The target is a Crp/Fnr family transcriptional regulator from Thiohalocapsa, possibly just one domain of it. The binding site is a helical surface rich in leucines and aromatic residues, with charged side chains and loops alongside.

Target sequence: MSIDAAISQCPVFQGVPLTRARALLAGGQQRTIATGEILIDEGLPNEHLHLVLSGRLRVMLPINESRFRTVHLADLEMGALTGEYSAFDQRPASARVSAVETTVLLSQRAHAFTAALDQDPETAKHVYRNLLELLIERLRATDAEAEVIIPV

Starting minibinder, 94 residues: SRLLRFLKELLRAFFSRIRQKADDNPEEALNIALAYHDLVEAYRRARSGGGVSDEEIEEEVERAARRTGNEELAERVFEFAEKFGFRLFFFFPR

The binder's second helix supplies most of the starting interface, lying against target residues that include Y85, F88, Y128, L135 and L139. All structures and binding effects here come from calculations on modelled complexes, not from measurement. Each mutant is made from, and compared with, the best design so far, called the reference.

What does L11N/P26M/L34I/D38L do to the starting design?

Result: Predicted binding is greatly reduced. In the reference, binder P26 touches target K125, Y128 and R129, binder L34 rests on target Y85, F88 and L135, and binder D38 forms a salt bridge with target R91. Binder L11 has no consistent partner. The mutant cannot be placed reliably on the target, and no single substitution can be blamed.

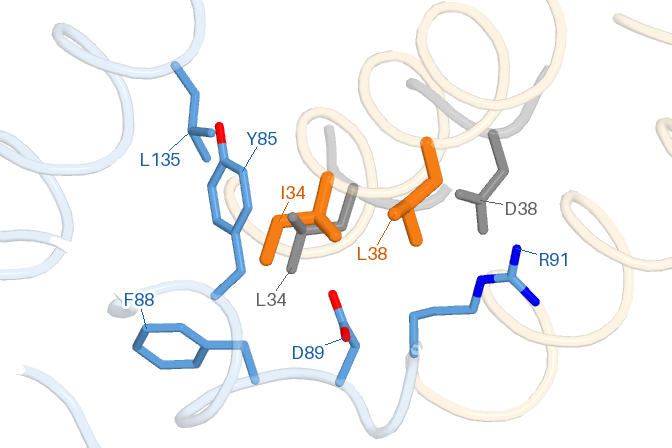
L34I and D38L near target Y85, F88, R91 and L135, with old side chains in gray, new ones in orange and target residues in blue. In every panel, a dashed line is a polar contact in that particular model; some don't hold up in repeat predictions, and the text doesn't count them.

How does L30P, in helix 2, fare?

Result: The calculation strongly disfavors it. Binder L30 sits against target F88, Y128 and L131, and with proline there is no dependable model of the complex. Proline probably both removes hydrophobic contact and disturbs the helix, since it cannot donate a backbone hydrogen bond.

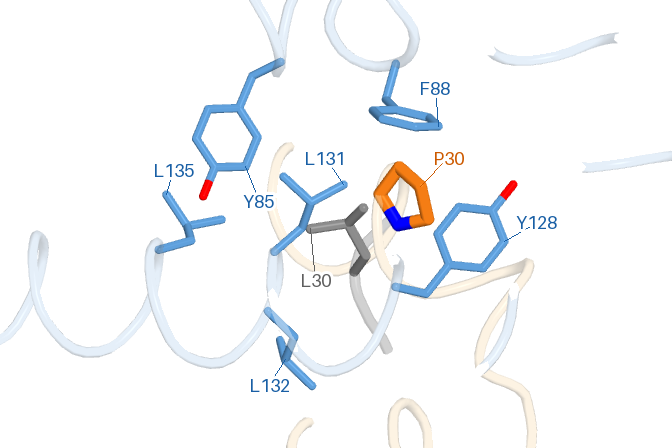
L30P laid onto the reference pose, near target F88, Y128 and L131.

What happens with P26I?

Result: Predicted binding falls sharply. Isoleucine still touches target Y128 and R129 but trades K125 for L132. The binder shifts, and its L34 loses target F88. The compact proline ring may seat this end of helix 2 in a way the branched side chain cannot.

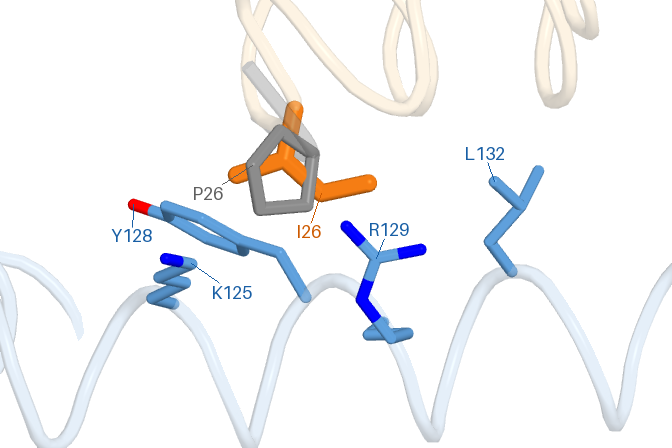
P26I with target K125, Y128, R129 and L132.

What is the effect of F15Y/L34V/Y36N/V40K?

Result: This mutant is heavily disfavored by the calculation. In the reference, binder F15 touches target P151, binder Y36 lies on target L139 and I149, and binder V40 makes no lasting contact. Shrinking both L34 and Y36 could strip hydrophobic surface from helix 2, but without a trustworthy bound model the cause stays open.

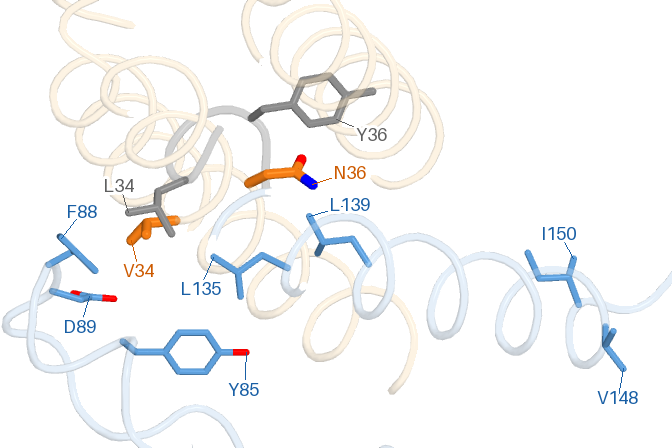
L34V and Y36N near target Y85, F88, L135 and L139.

How does V40Q, in helix 2, compare?

Result: Predicted binding is improved. Where valine had no regular partner, glutamine lies against target L139 and T142 and hydrogen-bonds to D143 and the backbone of L139. Its extra length and amide tip appear to reach polar groups that valine cannot use. Binder F15 and I18 also gain contact with target I136, and binder L30 with target Y85. This mutant becomes the reference.

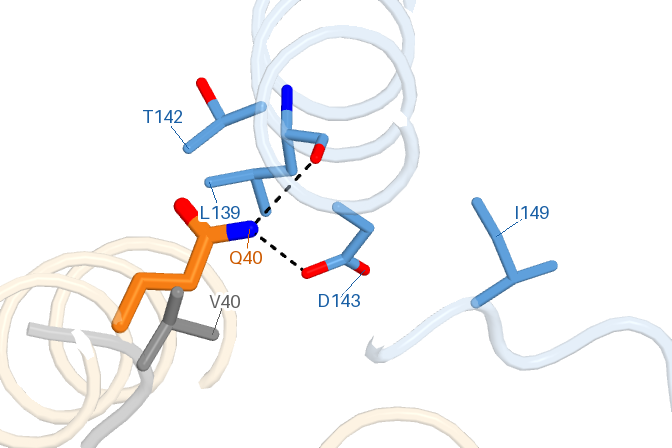
V40Q with target L139, T142 and D143.

What follows from adding L11W/F15W/L34A/Y43F?

Result: There is a large drop in predicted binding. In helix 1, binder W11 reaches target L139, while binder W15 keeps target I136 and exchanges I150 for R140. Binder A34 only grazes target L135, giving up Y85 and F88, and binder F43 lacks the tyrosine's contact with target V148. The binder moves, and its Y36 loses a hydrogen bond to target D143. The missing leucine is a plausible cause, though it is not tested separately.

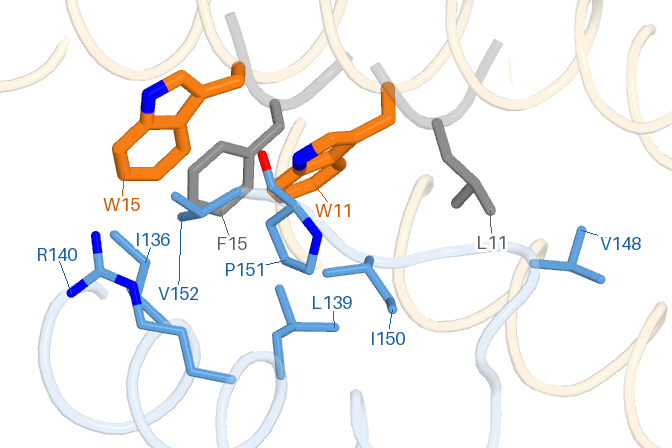
F15W and L11W near target I136, L139, R140 and I150.

What does F15W do by itself?

Result: The calculation favors it. Tryptophan keeps the phenylalanine's contacts with target I136 and I150 and adds L139 and R140, although binder I18 loses target I136. The larger ring probably covers this mostly hydrophobic patch more fully. The previous mutant's loss therefore cannot be put down to W15 alone. F15W joins V40Q in the reference.

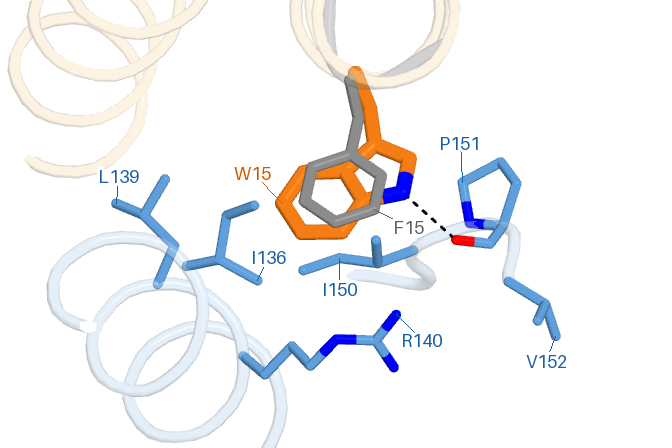
F15W with target I136, L139, R140 and I150.

How does helix 2 respond to P26N/A33R/L34F/Y43G?

Result: Predicted binding is much reduced. The mutant alters binder P26, replaces A33 and L34, which both touch target L135, and removes the binder ring resting on target V148. No reliable bound arrangement emerges. A charge against leucine, crowding or a helix loosened by glycine could each contribute.

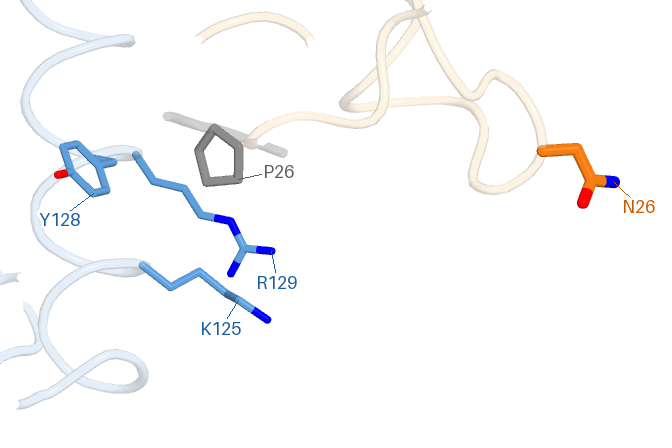
P26N superimposed on the reference pose, beside target K125, Y128 and R129.

What about A33I alone?

Result: It is strongly disfavored by the calculation. Binder A33 lies against target L135, and the isoleucine mutant cannot be positioned with confidence. Both side chains are hydrophobic, so size and shape are the likely problem: the helices may approach too closely here for much more than a methyl group.

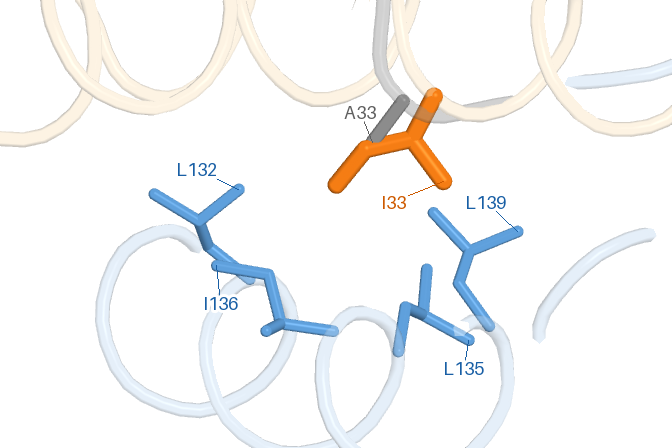
A33I among target L132, L135, I136 and L139.

What does E27I change?

Result: Predicted binding is reduced. Isoleucine touches target Y128 just as glutamate does. Elsewhere, binder P26 loses target K125 and binder L30 loses target Y128, while binder I18 regains target I136. A flexible, polar side chain may suit this position better than a branched hydrophobic one, but the contacts give no clear explanation.

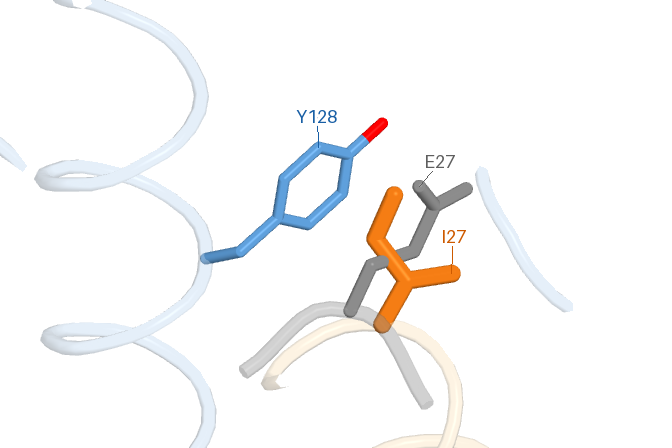
E27I beside target Y128.

How does R12K/A22M/Y43R/R44Q fare?

Result: The combination improves predicted binding. In helix 1, binder M22 packs against target L132 and makes a backbone hydrogen bond to R129, residues that alanine only brushes. Binder K12, like the arginine before it, hardly reaches the target. In helix 2, binder R43 replaces contact with target V148 by a salt bridge to E145, and binder Q44, at a previously unengaged position, hydrogen-bonds to the backbone of target T142.

Binder K8 and L11 also gain target I149, and binder D23 switches from a backbone hydrogen bond to a salt bridge with target R129. Binder W15 loses target R140, and binder Y36 its hydrogen bond to target D143. The added packing and polar pairing presumably outweigh the losses, but no one substitution can take the credit. All four enter the reference.

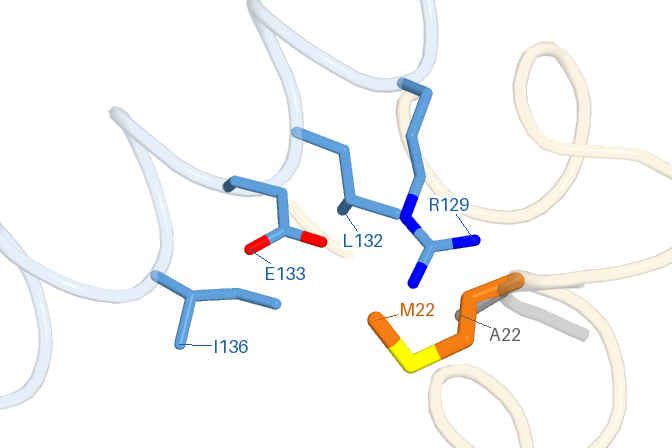
A22M with target R129, L132, E133 and I136.

What comes of the charge reversal E27R?

Result: Predicted binding is essentially unchanged. Arginine keeps the contact with target Y128, binder R67 gains target R91, and binder L30 loses target Y128. That last loss also occurs with E27I, so it is unlikely to explain that mutant's drop by itself. A long side chain of either charge seems acceptable, and the reference keeps E27.

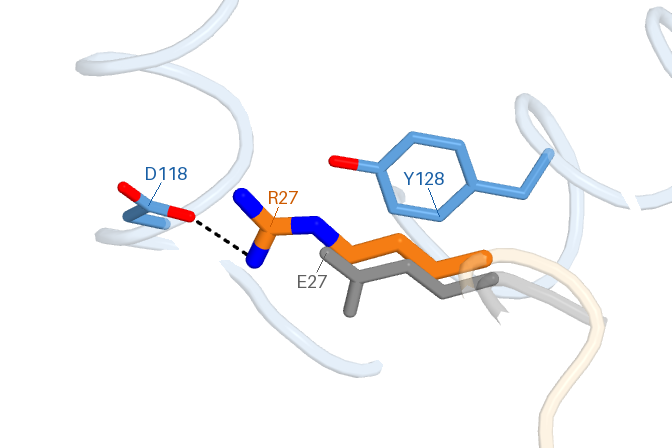
E27R with target D118 and Y128.

What is the effect of Q40F?

Result: The substitution greatly reduces predicted binding. Glutamine's hydrogen bonds to target T142 and the L139 backbone give way to a ring lying against target D143, and binder K8 loses target I149. Like the original valine, phenylalanine has no hydrogen-bonding group in its side chain, which probably makes it a poor match for this polar spot.

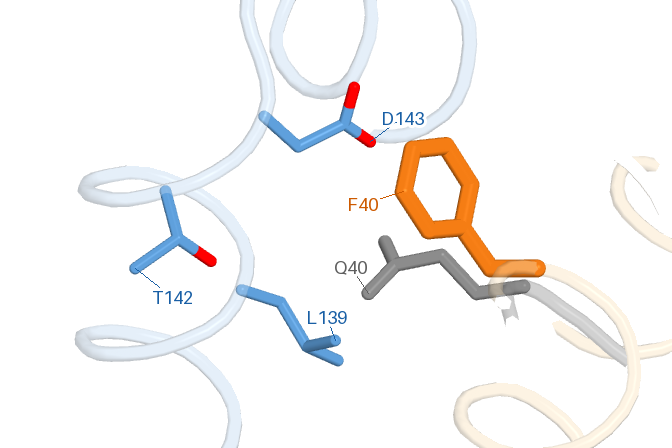
Q40F with target L139, T142 and D143.

What happens with A29L/A33I/Y36L/R67V?

Result: The calculation disfavors this mutant by a wide margin. In the reference, binder A29 and A33 meet target L132 and L135, respectively, and binder Y36 covers target L139, I149 and I150. From helix 3, binder R67 forms a salt bridge with target D89 and a hydrogen bond to the F88 backbone. The mutant's placement is too uncertain to show new contacts. A33I, damaging alone in an earlier reference, may be enough to account for the loss.

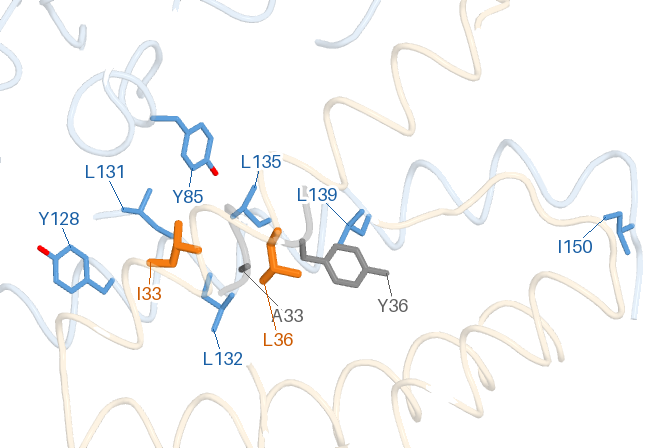
A33I and Y36L near target L132, L135, L139 and I150.

How does P26I/L30M/A33Q/D38Q compare?

Result: Predicted binding is far lower. Binder L30 is nested among target Y85, F88, Y128, L131 and L132 in the reference. The mutant replaces it, repeats the disfavored P26I, enlarges binder A33 and removes the charge that pairs with target R91. It yields no convincing complex, and these effects cannot be separated.

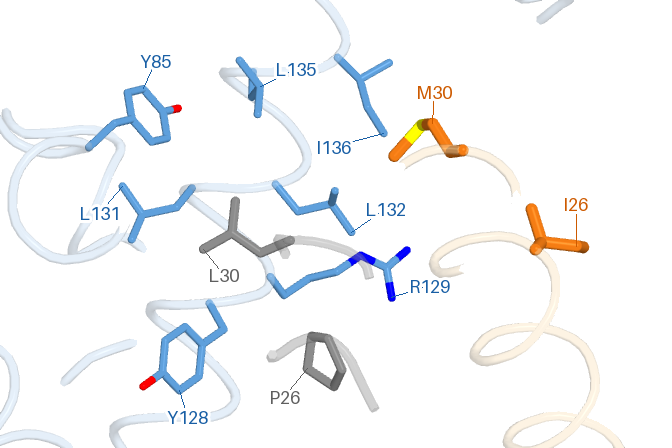
L30M and P26I overlaid on the reference pose, near target Y85, Y128, R129, L131 and L132.

What does L11M, in helix 1, do?

Result: It leaves predicted binding about the same. Methionine rests on target I149 as leucine does, suggesting that either medium-sized hydrophobic side chain serves. The reference keeps L11.

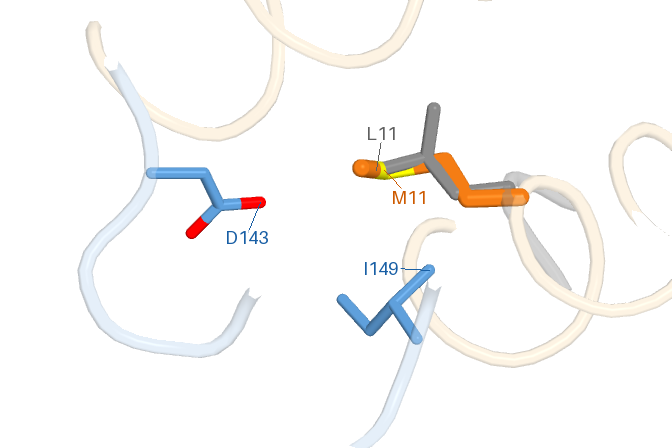
L11M with target D143 and I149.

The best design overall carries R12K/F15W/A22M/V40Q/Y43R/R44Q. Its predicted binding is greatly improved over the start, and its interface is modelled with confidence.

Final sequence: SRLLRFLKELLKAFWSRIRQKMDDNPEEALNIALAYHDLQEARQRARSGGGVSDEEIEEEVERAARRTGNEELAERVFEFAEKFGFRLFFFFPR

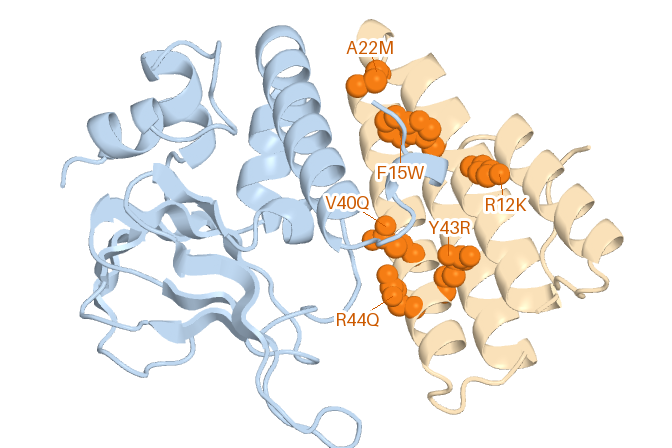
The whole final complex, with the target in pale blue, the binder in pale orange and side chains that differ from the start as orange spheres.

What does this target want from a binder?

The predictions favor a closely fitted hydrophobic face on helix 2. Binder P26 sits by target Y128, leucines at binder positions 30 and 34 meet the patch around target Y85 and F88, alanines at 29 and 33 face target L132 and L135, and binder Y36 and H37 cover target L139. Single substitutions support P26, L30 and A33, while the case for the others rests on contacts or combined changes. On helix 1, tryptophan is favored over phenylalanine at position 15, against target I136 and I150.

Around that core, the calculation favors matched polar groups, most clearly a glutamine at binder position 40 that hydrogen-bonds to target T142 and the L139 backbone. Binder M22, R43 and Q44 are favored as a group with K12. The final model also pairs binder K8, R43 and R47 with target E145, binder R67 with target D89, and binder D23 and D38 with target R129 and R91, respectively. Binder position 11 accepts leucine or methionine, and position 27 glutamate or arginine. The predictions argue against proline at 30, added bulk at 33, isoleucine at 26 or 27, and a nonpolar side chain at 40.